Researcher: The surface in question is a mostly helical patch on a bacterial four helix bundle protein, where hydrophobic side chains lie among charged ones. A nanobody covers it.

The target sequence is MCTLAEPSTLQKKAEIFLEKDVYPLLKNFPQSEKFSLSQEIKQSCFKLIRASVMANNLKVVKKRVEWLEEADAEKTLLLVLFGVARTQKYITQKKLL

The starting nanobody is QVQLQESGGGLVQAGGSLRLSCAASGRTFSTYTMGWFRQAPGKEREFVAAISASDGSTKYVDSVKGRFTISRDNSKNTVYLEMNSLKPEDTAVYYCGAIRAGLFVISLEFFIDYWGQGTQVTVSS

Co-folded model of the target and the binder:
Amino acid sequence: MCTLAEPSTLQKKAEIFLEKDVYPLLKNFPQSEKFSLSQEIKQSCFKLIRASVMANNLKVVKKRVEWLEEADAEKTLLLVLFGVARTQKYITQKKLL
Amino acid sequence: QVQLQESGGGLVQAGGSLRLSCAASGRTFSTYTMGWFRQAPGKEREFVAAISASDGSTKYVDSVKGRFTISRDNSKNTVYLEMNSLKPEDTAVYYCGAIRAGLFVISLEFFIDYWGQGTQVTVSS
Repeated sequence: MCTLAEPSTLQKKAEIFLEKDVYPLLKNFPQSEKFSLSQEIKQSCFKLIRASVMANNLKVVKKRVEWLEEADAEKTLLLVLFGVARTQKYITQKKLL
Repeated sequence: QVQLQESGGGLVQAGGSLRLSCAASGRTFSTYTMGWFRQAPGKEREFVAAISASDGSTKYVDSVKGRFTISRDNSKNTVYLEMNSLKPEDTAVYYCGAIRAGLFVISLEFFIDYWGQGTQVTVSS
């Protein structure tokens, strides 16, 4: 059985992640990525937050699970996009935490 | 899907040692970056150690460096945390977590896909 964070906790962590990690990181991305890689990373974070809000607000368990699966898909996409950013050298090796 | 089960916790005197194990079942263990986390009563879960799927590199929180060692055995689908020179402040429930082919880019815990149930470690003075 897979254990996921509570929807309200996931929402708060995703908001902090966007504010404290993603935006500062994107400042190091070239302007040429403003409407491409940088935008896609932000959009994926927005979609992750929205999915967390939906999971938090809905009462029907099946629908809540569907939105948590959407959130998982956005997290997976973010890992791919950060991988691309690392390959392009926009991200230097960063200490975990 | 991956299922994780921690073991090896227990009660130990300060200065003692314990070895935690996290056995994974399910698909492709070798492609997952594995981490150990802990949660003391009344505190938030904190990162302890991680070992990368890609090159086996390791990371530790400063408070455990030199005392704890993380390792993995892909043939047994198991990750280990060897804890030496234990202190009362190491008392916590220890969890292992798994993330797909992770990068040490951003917050590791945020991206953990699978968590174990936890194993209690209690260090008495």

How do they meet?

Modeller: Through the binder's CDR3. Numbering sequentially along each chain, without an antibody scheme, binder F110 and F111 lie around target F17, and binder F104 rests against target L96. Binder I106 and S107 meet target D21, while binder E109 forms a salt bridge with target K13. All structures here, and the effect of every substitution, come from computer predictions rather than measurements.

Researcher: What does F111V in CDR3 do?

Modeller: The modelled interaction gets weaker. F111 lies against target F17, K75, L78 and L79, whereas the valine candidate cannot be placed reliably. A short, branched side chain probably cannot span that patch. The starting design remains our reference, the best so far.

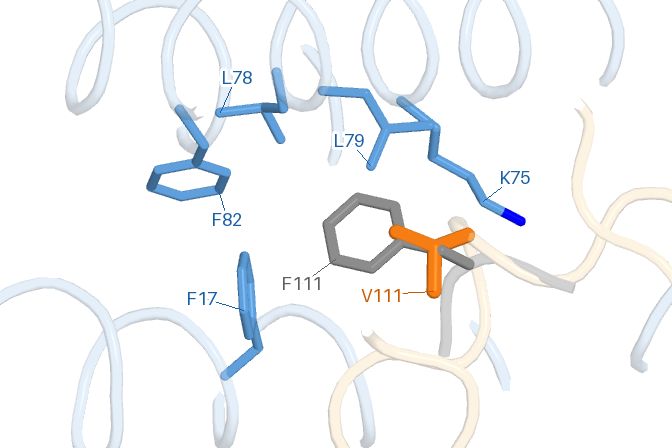
F111V near target F17, K75, L78 and L79, overlaid on the earlier pose, with the old side chain gray, the new one orange and target residues blue. Only one of the repeated predictions is pictured each time, with dashes for its possible hydrogen bonds; the text follows the consensus of the predictions, so the two can differ.

Researcher: And A50I in CDR2 together with F110K in CDR3?

Modeller: The pair is predicted to be damaging and is dropped. A50 has no consistent contact, but F110 nestles among target K13, A14, F17 and L48, and the candidate has no dependable pose. Burying a positive charge beside target K13 could be costly, though neither substitution can be blamed alone.

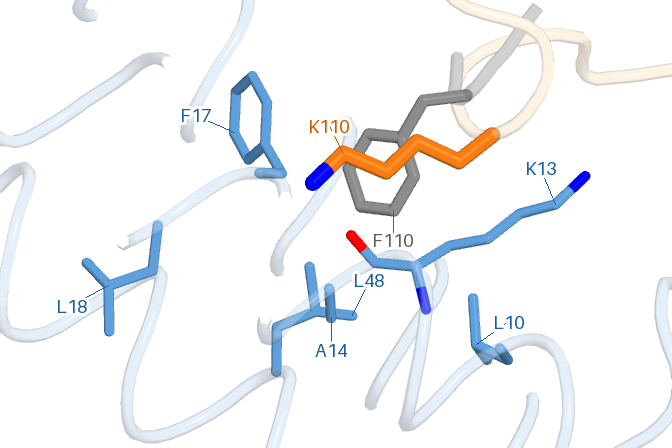
F110K, overlaid on the earlier pose, with target K13, A14, F17 and L48.

Researcher: What about F110L?

Modeller: The modelled interaction gets stronger, and this candidate becomes the reference. Leucine keeps the contacts with target K13, A14, F17 and L48, along with the hydrogen bond from its backbone to target K75. Elsewhere, binder K59 gains a hydrogen bond to the backbone of target K94. Leucine may fit the same hydrophobic site more comfortably than a rigid ring.

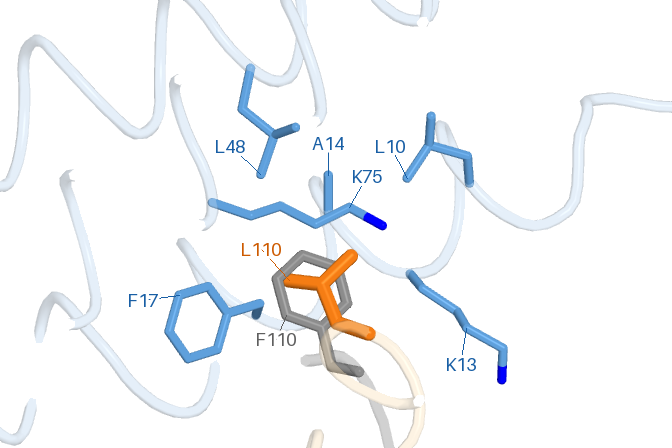
F110L among target K13, A14, F17, L48 and K75.

Researcher: How does F111Q fare?

Modeller: It is predicted to be severely damaging, so phenylalanine stays. In the reference the ring touches target F17, K75 and L79; with glutamine, no trustworthy arrangement emerges. A polar amide is probably a poor partner for an aromatic ring, a leucine and the hydrocarbon stem of a lysine.

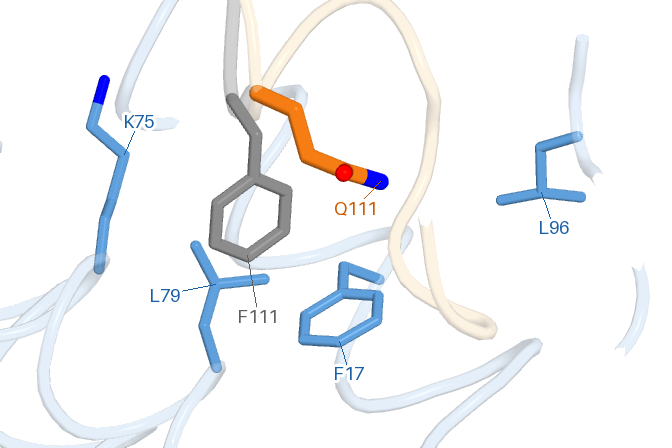
F111Q with target F17, K75, L79 and L96.

Researcher: What happens with R100M, earlier in CDR3?

Modeller: It weakens the modelled interaction and is set aside. R100 only grazes target D72 and T76, yet with methionine the binder's placement becomes uncertain. Such faint contacts do not explain the loss.

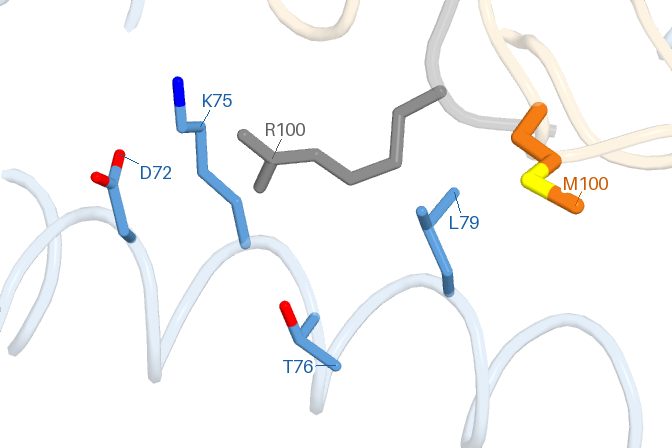
R100M beside target D72, K75, T76 and L79.

Researcher: And L103W in the same loop?

Modeller: That is predicted to be tolerated, leaving the reference unchanged. L103 skims target L79 and L96, while tryptophan settles against target F82, G83 and R86. Binder K59 loses its bond to target K94, which may offset the added packing.

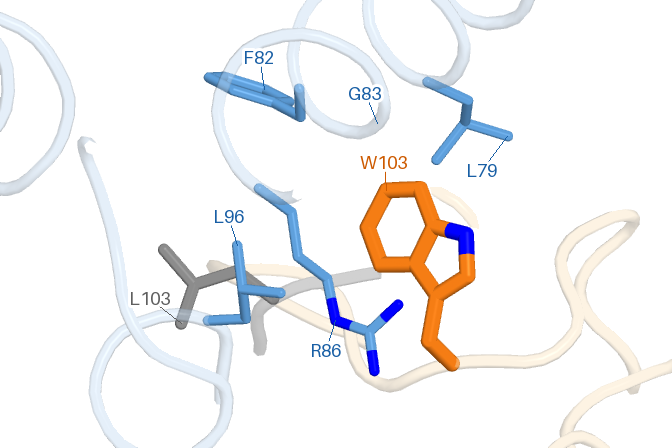
L103W near target F82, G83 and R86, with the old binder overlaid on the new pose.

Researcher: What does L110P do?

Modeller: The modelled interaction gets weaker, so leucine is retained. L110 contacts target K13, A14, F17 and L48, while the proline candidate finds no convincing pose. Proline has less reach, constrains the backbone and lacks an amide hydrogen, so it could disturb both that packing and the backbone bond to target K75.

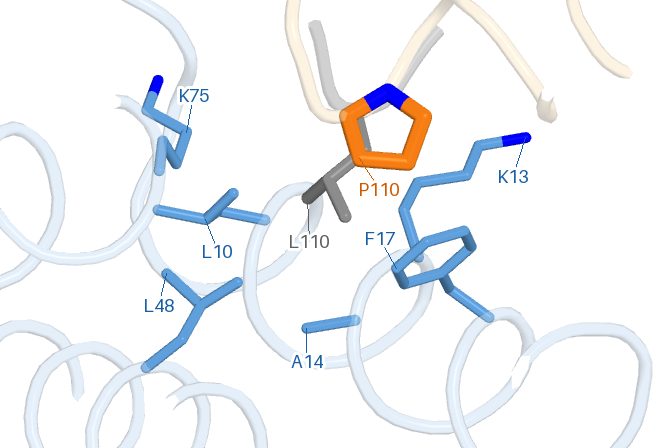
L110P among target K13, A14, F17, L48 and K75.

Researcher: How about R100S?

Modeller: The modelled interaction is about the same, and the reference stands. Serine gives up the light touch on target D72 and T76. Binder A50 leaves target L97 and binder K59 loses its bond to target K94, but binder D113 also moves away from the like-charged target D72. Those effects may cancel.

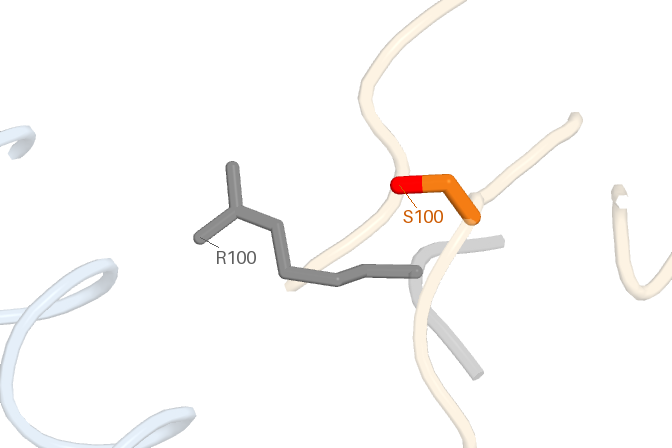
R100S, with the old binder overlaid on the new pose and no target residue near enough to draw.

Researcher: What comes of A50G in CDR2?

Modeller: Glycine is predicted to be damaging and is not kept. In the current reference, A50 rests against target L97, which glycine hardly reaches. The bond from binder K59 to target K94 also disappears. Alanine's methyl group seems to provide useful packing in this pose.

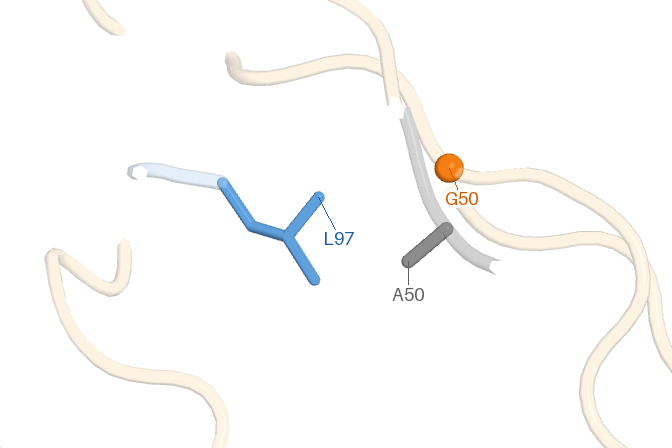
A50G beside target L97.

Researcher: And R100Y?

Modeller: The modelled interaction weakens, so arginine stays. Tyrosine trades glancing contacts with target D72 and T76 for an equally faint one with target L79, and binder K59 again loses its bond. Since serine is tolerated while methionine and tyrosine are not, a bulky uncharged group may be more troublesome here than the loss of charge itself.

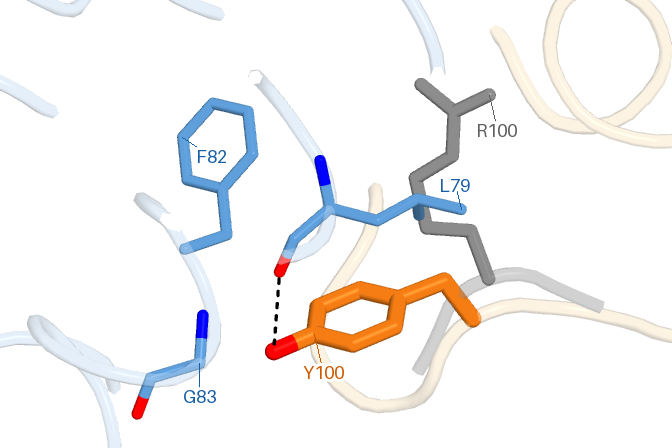
R100Y near target L79, F82 and G83, with the old binder overlaid on the new pose.

Researcher: What is the result of F111T?

Modeller: The modelled interaction gets much weaker, and the reference holds. Where phenylalanine covers target F17, K75 and L79, threonine leaves the binder without a reliable position. Valine, glutamine and threonine all remove the ring, which suggests that this site favors a broad hydrophobic face.

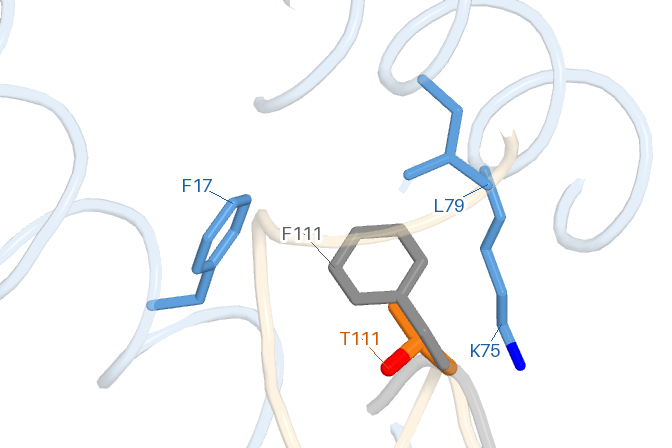
F111T, overlaid on the earlier pose, with target F17, K75 and L79.

Researcher: How does S107Y in CDR3 compare?

Modeller: It is predicted to be tolerated, without displacing the reference. S107 touches target F17 and hydrogen bonds to target D21, whereas tyrosine merely brushes D21. Binder K59 also loses its bond to target K94. The serine's hydrogen bond therefore appears dispensable.

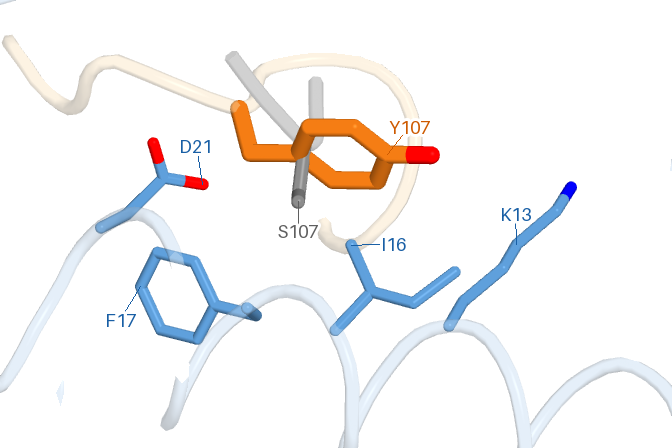
S107Y near target K13, I16, F17 and D21.

Researcher: What about I99P, near the beginning of CDR3?

Modeller: Proline here is predicted to be advantageous and joins F110L in the reference. Neither side chain contacts the target consistently, but the pose shifts. Binder S52 and D55 now meet target Q93, with S52 forming a hydrogen bond, while binder A50 and K59 let go of target L97 and K94, respectively. Proline may act indirectly by restricting the shape of the loop.

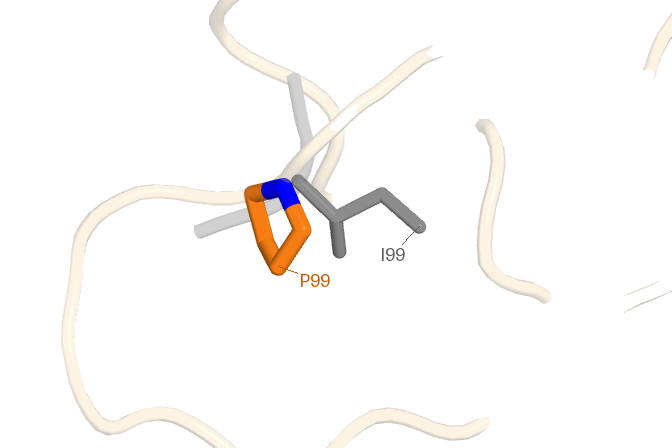
I99P, with no target residue near enough to draw.

Researcher: What does I106V do in the middle of that loop?

Modeller: It makes the modelled interaction weaker, and this candidate is dropped. I106 lies against target F17, D21 and L96 and shares a backbone hydrogen bond with L96. Valine only grazes target L97. Binder V105 picks up target L96, but binder F111 loses target L78. Removing a methyl group seems to rearrange the surrounding packing.

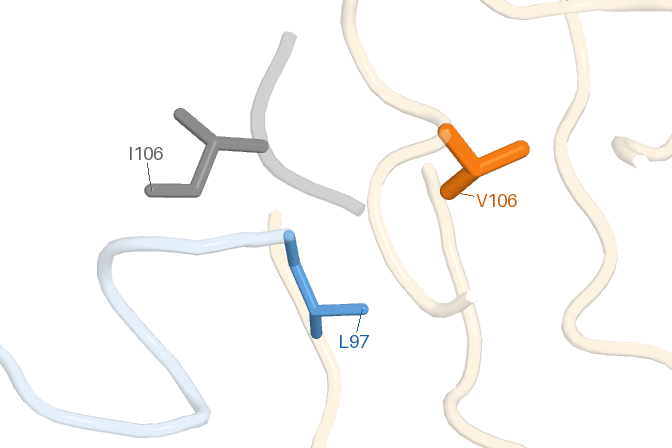
I106V beside target L97, with the old binder overlaid on the new pose.

Researcher: And L110F, restoring the starting residue?

Modeller: The reversal is predicted to be damaging, so leucine remains. In this pose L110 rests against target F17, while phenylalanine also reaches target L10, K13, A14, L48 and K75. Both keep their backbone bond to K75, but binder T58 loses its backbone bond to target K94. The larger ring may gain local contacts at the expense of the fit elsewhere.

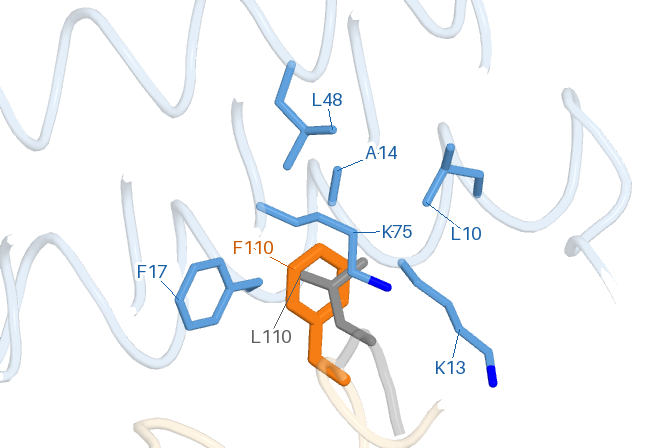
L110F among target L10, K13, A14, F17, L48 and K75.

Researcher: How do R100Y and I112Y fare together in CDR3?

Modeller: The modelled interaction gets weaker, and neither is adopted. R100 now forms a salt bridge with target D72 and a hydrogen bond with target T76, despite the like-charged target K75 nearby. Tyrosine just skims T76, and position 112 has no stable contact either way. The pose shifts, separating binder E44 from target K12 and binder S52 from target Q93. Losing arginine's polar bonds is a plausible cause, but I112Y may contribute.

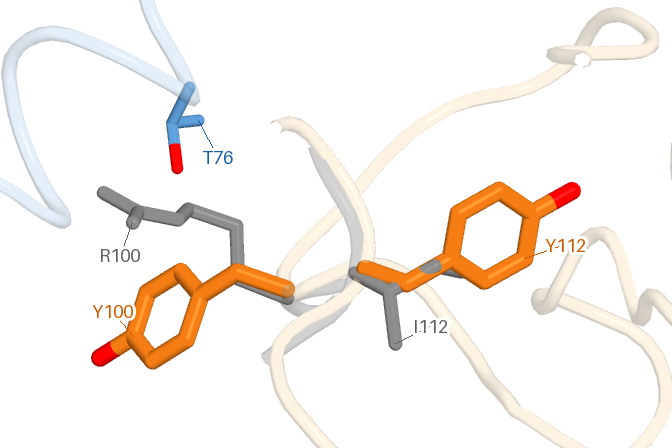
R100Y and I112Y with target T76, the old binder overlaid on the new pose.

Researcher: What happens with S107F?

Modeller: The modelled interaction strengthens, giving a new reference. Serine's hydrogen bond to target D21 gives way to packing against target L97 and a backbone-to-backbone bond with target L96. Binder R100 gains target L79, binder L110 regains target K13, and the backbone of binder V105 bonds to target Q93, which loses its hydrogen bond from binder S52 and its contact with binder D55. The ring may help seat the loop along the target's tail. Tyrosine was neutral before I99P, so the difference could reflect the background as well as the hydroxyl group.

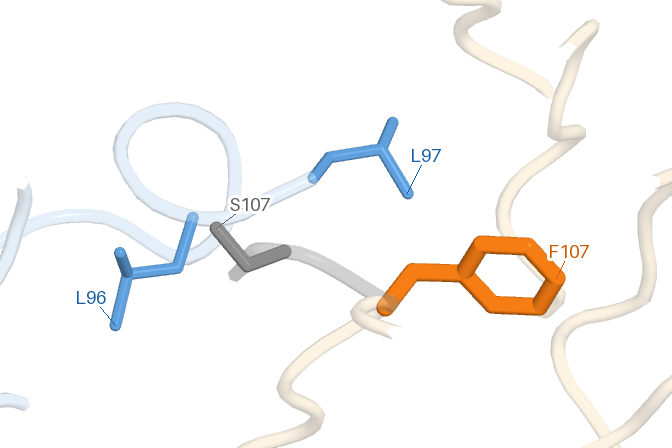
S107F beside target L96 and L97, with the old binder overlaid on the new pose.

Researcher: And V105S with I106V, both in CDR3?

Modeller: Together they are predicted to be advantageous, and both are carried forward. S105 keeps the backbone bond to target Q93, while position 106 moves from target F17 and F82 to target L79, F82 and L96. Target R86 gains a hydrogen bond with binder S54 and a salt bridge with binder D55, and binder F104 reaches target T92. I106V alone was unfavorable before S107F, so its effect may depend on its neighbors, and neither substitution can take sole credit.

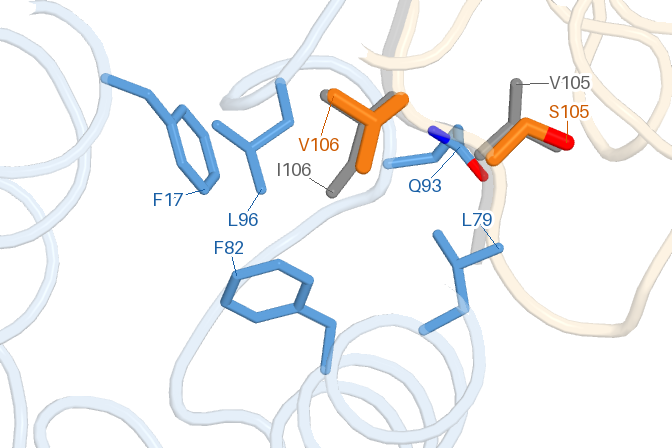
V105S and I106V near target F17, L79, F82, Q93 and L96.

Researcher: Which candidate is best overall?

Modeller: That one, carrying I99P, V105S, I106V, S107F and F110L. Its modelled interaction is far stronger than the starting design's, although confidence in the predicted interface is moderate.

Its sequence is QVQLQESGGGLVQAGGSLRLSCAASGRTFSTYTMGWFRQAPGKEREFVAAISASDGSTKYVDSVKGRFTISRDNSKNTVYLEMNSLKPEDTAVYYCGAPRAGLFSVFLELFIDYWGQGTQVTVSS

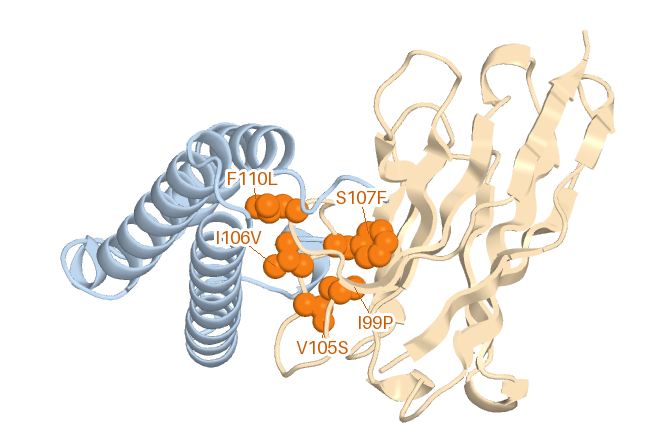
The whole final complex, with the target pale blue, the binder pale orange and side chains that differ from the start as orange spheres.

Researcher: What does this target want from a binder?

Modeller: The predictions favor a hydrophobic CDR3 spread across the helices and the tail. Around target F17, they prefer leucine at binder position 110 and phenylalanine at 111. Binder F104 and V106 cover the region around target F82 and L96, while binder F107 lies against target L97. Backbone hydrogen bonds fasten this stretch, and proline at binder position 99 may shape it.

Around that core, the predictions favor complementary charges: binder R100 with target D72, binder D55 with target R86, binder E109 with target K13, and the binder's framework E44 with target K12. Of those binder positions, only 100 is probed by substitution.

They disfavor small or polar replacements for binder F111, proline or a return to phenylalanine at 110, and methionine or tyrosine at 100. Trimming binder A50 or I106 alone is also unfavorable in the backgrounds where each is tried. Extra bulk is no guarantee of a gain, so each side chain is best judged by how the whole loop sits around it.